Engineer: The target is an HTH arsR-type domain-containing protein from Gemmataceae, and its binding site poses a mixed chemical problem. Several arginines crowd the surface, two aspartates sit among them, and an exposed phenylalanine lies close to a small greasy patch. A binder has to answer positive charge, negative charge and bare hydrophobic surface at once. The starting binder is a nanobody, a single antibody domain that makes contact through its CDR loops. Residues are numbered sequentially along each chain as shown.
Target sequence: MKTMAPARSKKSAPAPVEATPVEPAVSEASFKRLIEIFKSLADRSRLKILTMLSRQGEMHVSAICEELDQSQPAVSHHLTQLRNAGLVDFRRDGKFNYYRLDSVLVAQLLEEFFPDAKTAQQRVSFGDLELSFKRR
Starting nanobody: QVQLVEYGGGSVQAGGYLRLSCVASGSSISSYIMGWYRQAPGKERELVASILSFGLTNYADSVKGRFTISRDNAKNTVYLQMNSLKPEDTAVYYCAAKESRFTPVGYWGQGTQVTVSS

Predicted complex (target, then binder):
Amino acid sequence: MKTMAPARSKKSAPAPVEATPVEPAVSEASFKRLIEIFKSLADRSRLKILTMLSRQGEMHVSAICEELDQSQPAVSHHLTQLRNAGLVDFRRDGKFNYYRLDSVLVAQLLEEFFPDAKTAQQRVSFGDLELSFKRR
Amino acid sequence: QVQLVEYGGGSVQAGGYLRLSCVASGSSISSYIMGWYRQAPGKERELVASILSFGLTNYADSVKGRFTISRDNAKNTVYLQMNSLKPEDTAVYYCAAKESRFTPVGYWGQGTQVTVSS
């Protein structure tokens, strides 16, 4: 049990590998925002809302209620949580609010986590998967 | 109804600094997108900085790295810290509140003059 740190000696005495420069730190605020996004996404109803808004562009709360078969207070609560996470916002038409996806936070986070997003084509390796995004 | 009152304007020499405050009353600003606009004589009002309800900020290119917007929802107040001021920053500065990213500005302050001399 003695040599749990045996590498301190000569087998681990390599030429110092020049450390890869640490990427500029993603801000603590950006990590917090990303965490809030994931917390908001961890709900079946909110995922369905995002999927519907992605397909339809925008929806009034009553239409969302019909599609989810949920009460307006429950849907309004979900929309508030999605809005606080920066994923949706609304436009007003008379006294009606129409909700739609809001890409501003997501776009800003992607640029911070992947600094060359200016090309509008980014790729992230996840094991043998590759994720890509672009801004239209 | 939200009423907005700006404070902290004045005259400074180039390279100086000012801190503007916008105190809101009537309703909490916690759900509002808050912004600072400015208008120089003979020019259109332009966005200087904005801060969303969850804290995301945006700046005009001409002020990036020099100006900082912040909010204190407990005090119902928005701030603009203006550093490294230039004569080109001379303008009336207005506080503004938007209900949503997709709505127009709903409320304006009366404005505060900022003058930067060479």
What do the answers rest on?

Analyst: On computation alone. Structures and outcomes here are both predicted, and no laboratory measurement of affinity supports them. Each mutant is compared with the working design, which at first is the starting nanobody.

Engineer: Take a double change in CDR3: S to V at position 100 and F to Y at position 102. In the working design, S100 hydrogen-bonds to target D89 and to the backbone of target F90, while F102 lies against target D89, F90, R91, R100 and D102. Does the pair improve or worsen binding?

Analyst: It worsens it, by a large predicted margin, so the working design stands. The model offers no trustworthy placement for either new side chain. Valine cannot hydrogen-bond through its side chain as serine does, which may contribute, but the two changes came together and the loss can't be assigned to one of them.

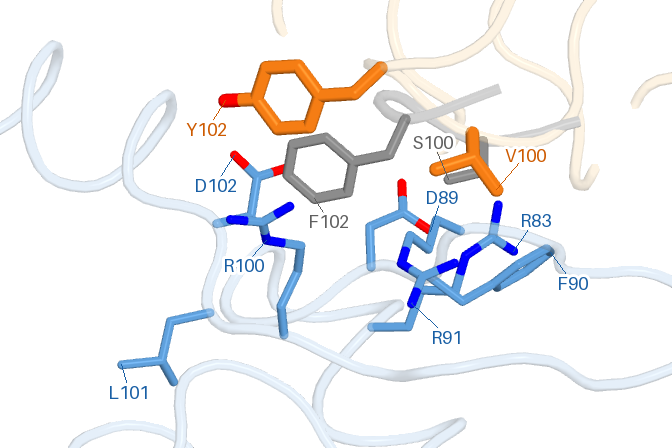
Close-up of S100V and F102Y, with old side chains gray, new ones orange and target residues blue, including D89, F90, R91 and D102; the mutant is laid onto the earlier design's pose. The close-ups each come from a single predicted structure, whose polar contacts are dashed; only those that persist from model to model count as bonds in the text.

Engineer: Now S to K at position 100, alone. The serine has the same contacts as before, with target D89 and F90. Is this mutant predicted to be the better binder?

Analyst: No, it is predicted to be much worse, and the serine stays. Lysine's position can't be modelled with confidence. Its positive charge might seem welcome near D89, so charge alone doesn't account for the result. Size may: lysine is far longer than serine.

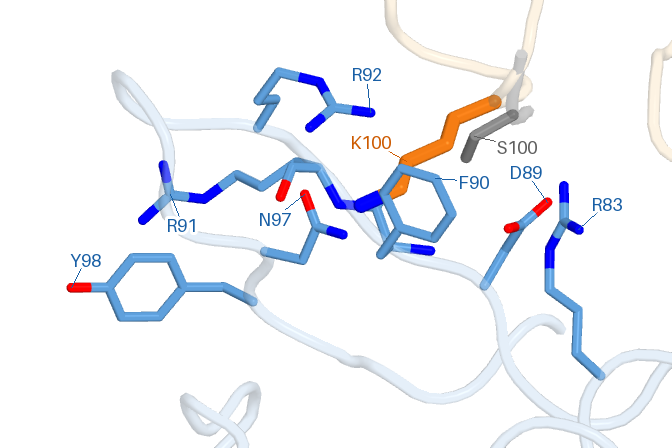
Close-up of S100K, laid onto the earlier design's pose, with target R83, D89, F90, R91 and R92 among the residues drawn.

Engineer: Next, L to M at position 56 in CDR2, together with T to S at position 103 in CDR3. L56 rests against target V104, L105 and Q108, and T103 against target F90. Up, down or flat?

Analyst: Down, on the prediction, though not as steeply as the earlier mutants. The working design is unchanged. Neither new residue gets a reliable pose. Both swaps are chemically mild, and the contacts don't explain the drop or say which change matters more.

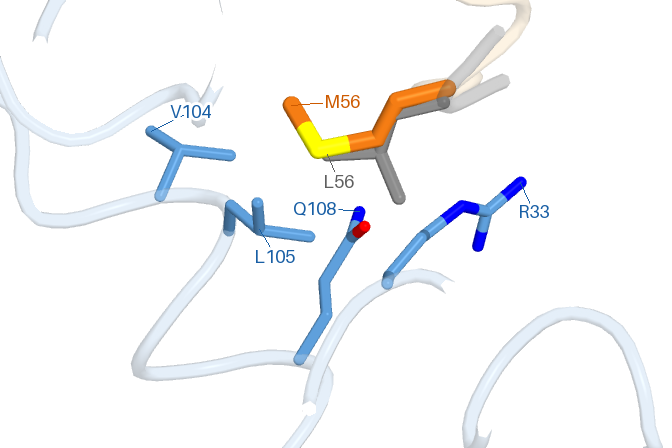
Close-up of L56M, with target R33, V104, L105 and Q108.

Engineer: R to W at position 101 in CDR3. The arginine forms a salt bridge with target D102, touches V104, and hydrogen-bonds to target D89 through its backbone. How does the change alter affinity?

Analyst: It probably lowers it a great deal, so R101 is kept. The tryptophan can't be placed with any certainty. A likely reason is charge: tryptophan has none to offer D102.

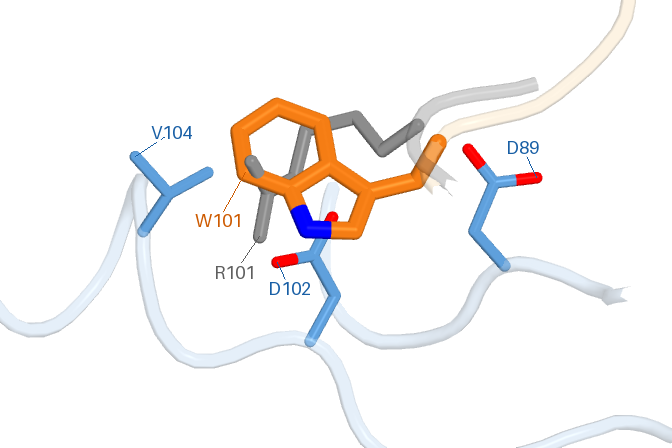
Close-up of R101W, laid onto the earlier design's pose, with target D89, D102 and V104.

Engineer: F to N at position 54 in CDR2. The phenylalanine sits against target G86 and L105. Does the mutant bind more or less avidly?

Analyst: Apparently neither; predicted binding looks about the same, and the working design keeps its phenylalanine. The pose shifts. N54 hydrogen-bonds to target R33 through its backbone and to the backbone of target N84 through its side chain, while the binder's L56 loses touch with Q108. New polar contacts may be offsetting the lost hydrophobic ones.

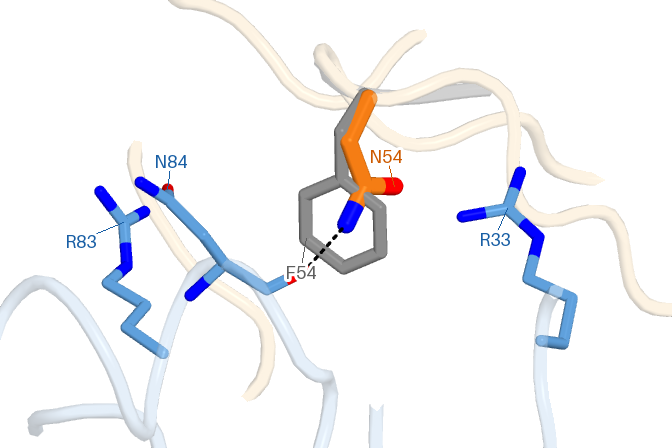
Close-up of F54N, with the old binder laid onto the new pose and target R33, R83 and N84 drawn.

Engineer: Another CDR3 pair: R to Y at position 101 and F to I at position 102. R101 still has its salt bridge to target D102, and F102 still spans target D89, F90, R91, R100 and D102. How would this change the binder's engagement?

Analyst: It weakens engagement severely, by prediction, and neither change is carried forward. No dependable pose emerges for Y101 or I102. Tyrosine, like tryptophan, lacks the positive charge that D102 can pair with, and isoleucine lacks an aromatic ring. Either could matter, and this mutant doesn't separate them.

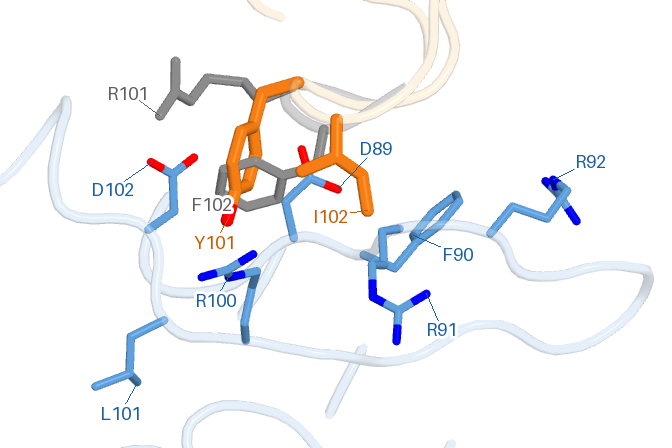
Close-up of R101Y and F102I, laid onto the earlier design's pose, with target D89, F90, R91, R100 and D102 among the residues drawn.

Engineer: S to D at position 31 in CDR1, with F to V at position 102. S31 makes only slight contact with target R83; F102 has the broad contacts already described. Does this improve or worsen binding?

Analyst: It worsens it, again by a large predicted margin, so both original residues remain. The model settles on no clear position for D31 or V102. An acid near R83 looks reasonable on charge, while valine is smaller than phenylalanine and not aromatic. That makes the change at 102 a plausible source of trouble, but not a proven one.

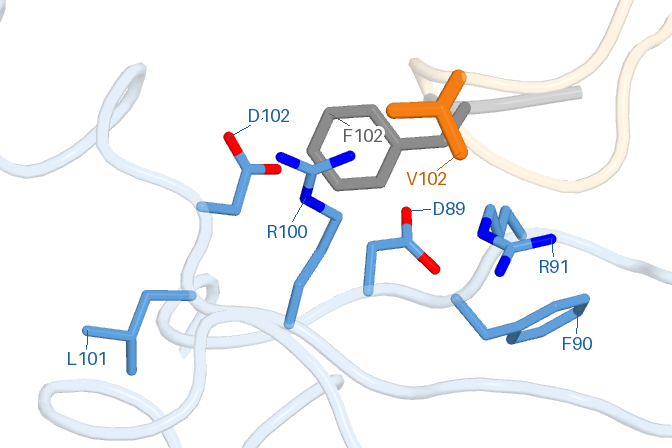
Close-up of F102V, laid onto the earlier design's pose, with target D89, F90, R91, R100 and D102 among the residues drawn.

Engineer: S to R at position 100 with F to Y at position 102. The serine's hydrogen bonds to target D89 and F90 are at stake, as are the phenylalanine's contacts around them. Is this the better binder?

Analyst: No, it is predicted to be far worse, and the working design is untouched. Both new side chains lack a credible placement. At position 100, valine, lysine and arginine are all bulkier than serine, so limited room there fits every result so far. Tyrosine's share remains unknown, because it has only been tried alongside a change at 100.

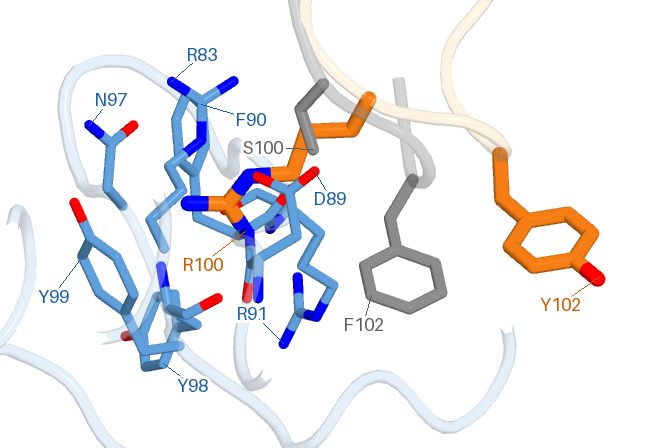
Close-up of S100R and F102Y, laid onto the earlier design's pose, with target R83, D89, F90 and R91 among the residues drawn.

Engineer: L to Q at position 56, alone. The leucine covers target V104, L105 and Q108. Up, down or flat?

Analyst: Down, and sharply, according to the prediction; L56 stays. The glutamine's pose is too uncertain to read. Glutamine is polar, and probably a poorer match for the greasy V104 and L105.

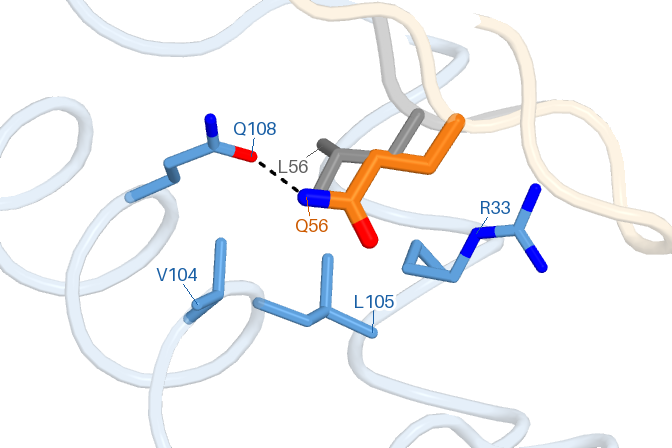
Close-up of L56Q, with target R33, V104, L105 and Q108.

Engineer: S to T at position 31 with L to R at position 52 in CDR2. S31 only grazes target R83, and L52 only grazes target V104. How does the pair change affinity?

Analyst: It probably raises it, and both changes enter the working design. T31 now hydrogen-bonds to R83 through its backbone, and R52 forms a salt bridge with D102. Nearby, the binder's F54 gains contact with target N84 and loses L105. Pairing a positive side chain with D102 is a sensible reason for the gain, though the two changes aren't tested apart.

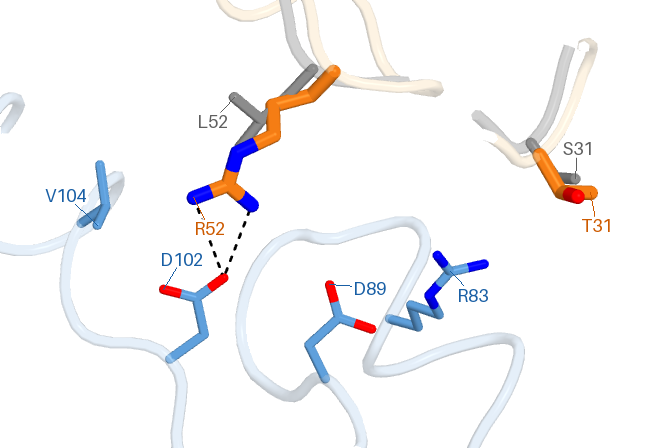
Close-up of S31T and L52R, with target R83, D89, D102 and V104.

Engineer: From that new working design, I to F at position 29 in CDR1 with T to E at position 103. I29 has no steady contact with the target, and T103 now has only light contact with target F90 and R92. Does the binder hold on more or less avidly?

Analyst: More avidly, it seems from the prediction, and both changes are kept. E103 lies against R91 and R92, and its side chain hydrogen-bonds to the backbone of R92. The binder's S100 gains a hydrogen bond to D89, though it no longer lies against that residue. F29 still has no steady target contact. An acid beside two arginines is a likely contributor, but any effect of F29 is not isolated.

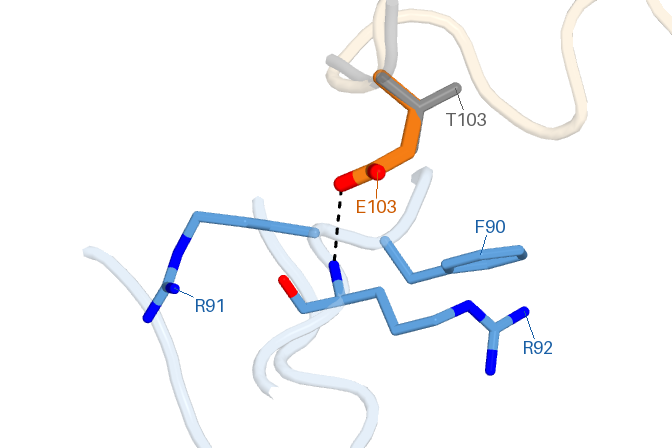
Close-up of T103E, with the old binder laid onto the new pose and target F90, R91 and R92 drawn.

Engineer: T back to S at position 31, with F to L at position 54. In the working design, T31 has its backbone hydrogen bond to target R83, and F54 touches target N84 and G86. How does this change engagement?

Analyst: It weakens engagement badly, by prediction, so T31 and F54 stay. S31 has no steady contact with the target, and L54 keeps N84 but loses G86. Leucine is greasy but not aromatic, which may matter. The lost contact at 31 may matter too, and the pair can't tell them apart.

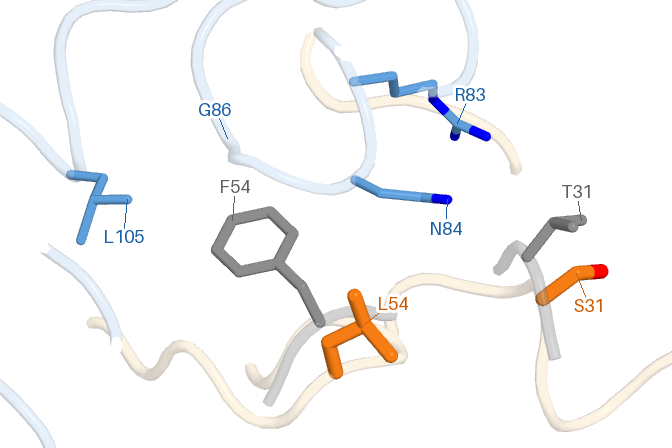
Close-up of T31S and F54L, with target R83, N84, G86 and L105.

Engineer: F to H at position 54, with E to R at position 103. F54 touches target N84 and G86; E103 sits against target R91 and R92 and hydrogen-bonds to the backbone of R92. Does this improve or worsen binding?

Analyst: It worsens it, with a large predicted loss, and the working design holds. Neither replacement can be positioned reliably. Arginine at 103 puts positive charge where the target is already positive, a probable penalty, but histidine at 54 may share the blame.

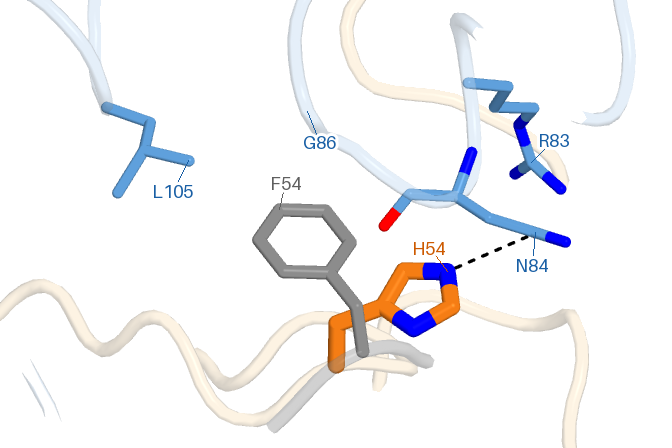
Close-up of F54H, with target R83, N84, G86 and L105.

Engineer: E to W at position 103, alone. The glutamate has the same contacts with target R91 and R92. Is this mutant the better binder?

Analyst: No, it is predicted to be much worse, so E103 remains. The model can't fix the tryptophan's position. Tryptophan is large and uncharged, so it gives up the glutamate's charge match with the two arginines. That is the likeliest reading.

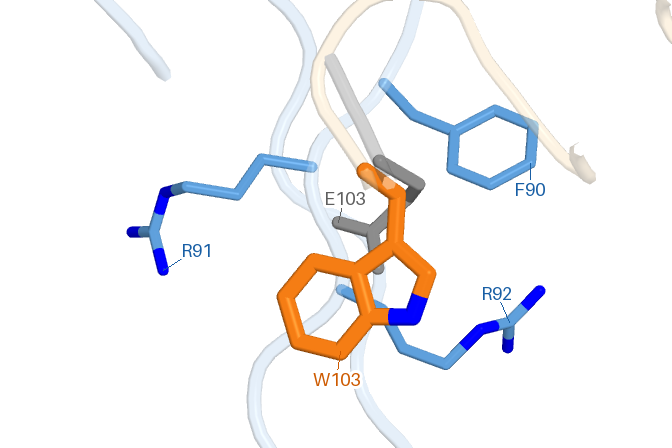
Close-up of E103W, with target F90, R91 and R92.

Engineer: S to N at position 53 in CDR2, alone. The serine has only marginal contact with target R83. Up, down or flat?

Analyst: Up, on the prediction, and N53 joins the working design. Its side chain hydrogen-bonds to target N84, while the binder's R101 loses its contact with V104. The new polar contact probably outweighs that loss, and here the gain belongs to a single change.

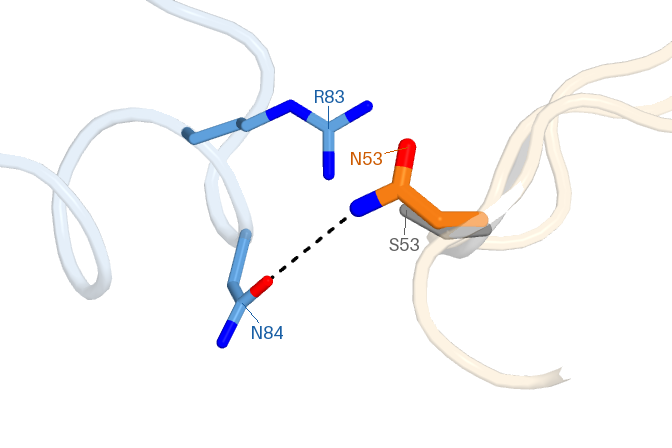
Close-up of S53N, with target R83 and N84.

Engineer: Which design comes out best overall, then?

Analyst: The working design as it now stands: the starting nanobody with I29F, S31T, L52R, S53N and T103E. It is predicted to bind far better than the start, and its interface is modelled with confidence.
Final nanobody: QVQLVEYGGGSVQAGGYLRLSCVASGSSFSTYIMGWYRQAPGKERELVASIRNFGLTNYADSVKGRFTISRDNAKNTVYLQMNSLKPEDTAVYYCAAKESRFEPVGYWGQGTQVTVSS

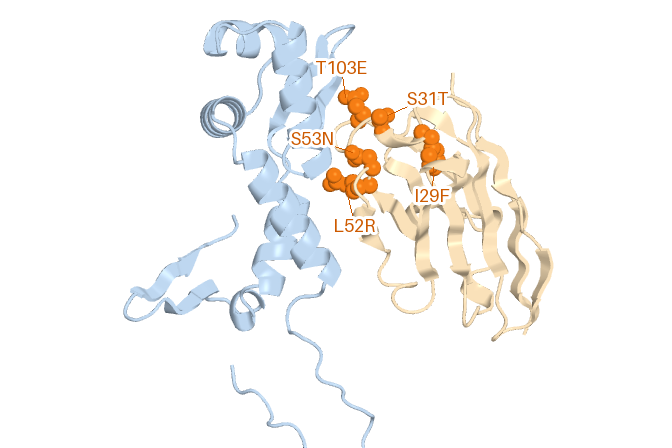
The whole final complex, target pale blue and binder pale orange, with the side chains that differ from the start shown as orange spheres.

Engineer: What does this target want from a binder?

Analyst: The predictions favor matching charge residue by residue. Near target D102 they favor positive side chains: R101 is kept after both uncharged replacements fail, and R52 arrives in a pair that gains. Near target R91 and R92 they favor an acid at 103; tryptophan alone loses badly there, and arginine loses in a pair. E99 also forms a salt bridge with R92, though no change at 99 is tested.

Position 100 favors a small, polar serine, since every bulkier replacement fares far worse. Position 102 appears to favor phenylalanine, which reaches across the middle of the site, but its replacements always came with another change, so that lesson is tentative. Position 56 favors leucine against V104 and L105. Glutamine clearly looks unsuitable, while methionine was tried only in a pair.

At the edge, N53 is a clean predicted gain through target N84. T31 offers a backbone contact to R83, but its value is never isolated. F54 is less settled: asparagine looked neutral in the starting design, whereas leucine and histidine appeared only in losing pairs. The main things to avoid, then, are bulk at 100, lost positive charge at 101, a polar side chain at 56, and anything but an acid at 103 in the final design's setting.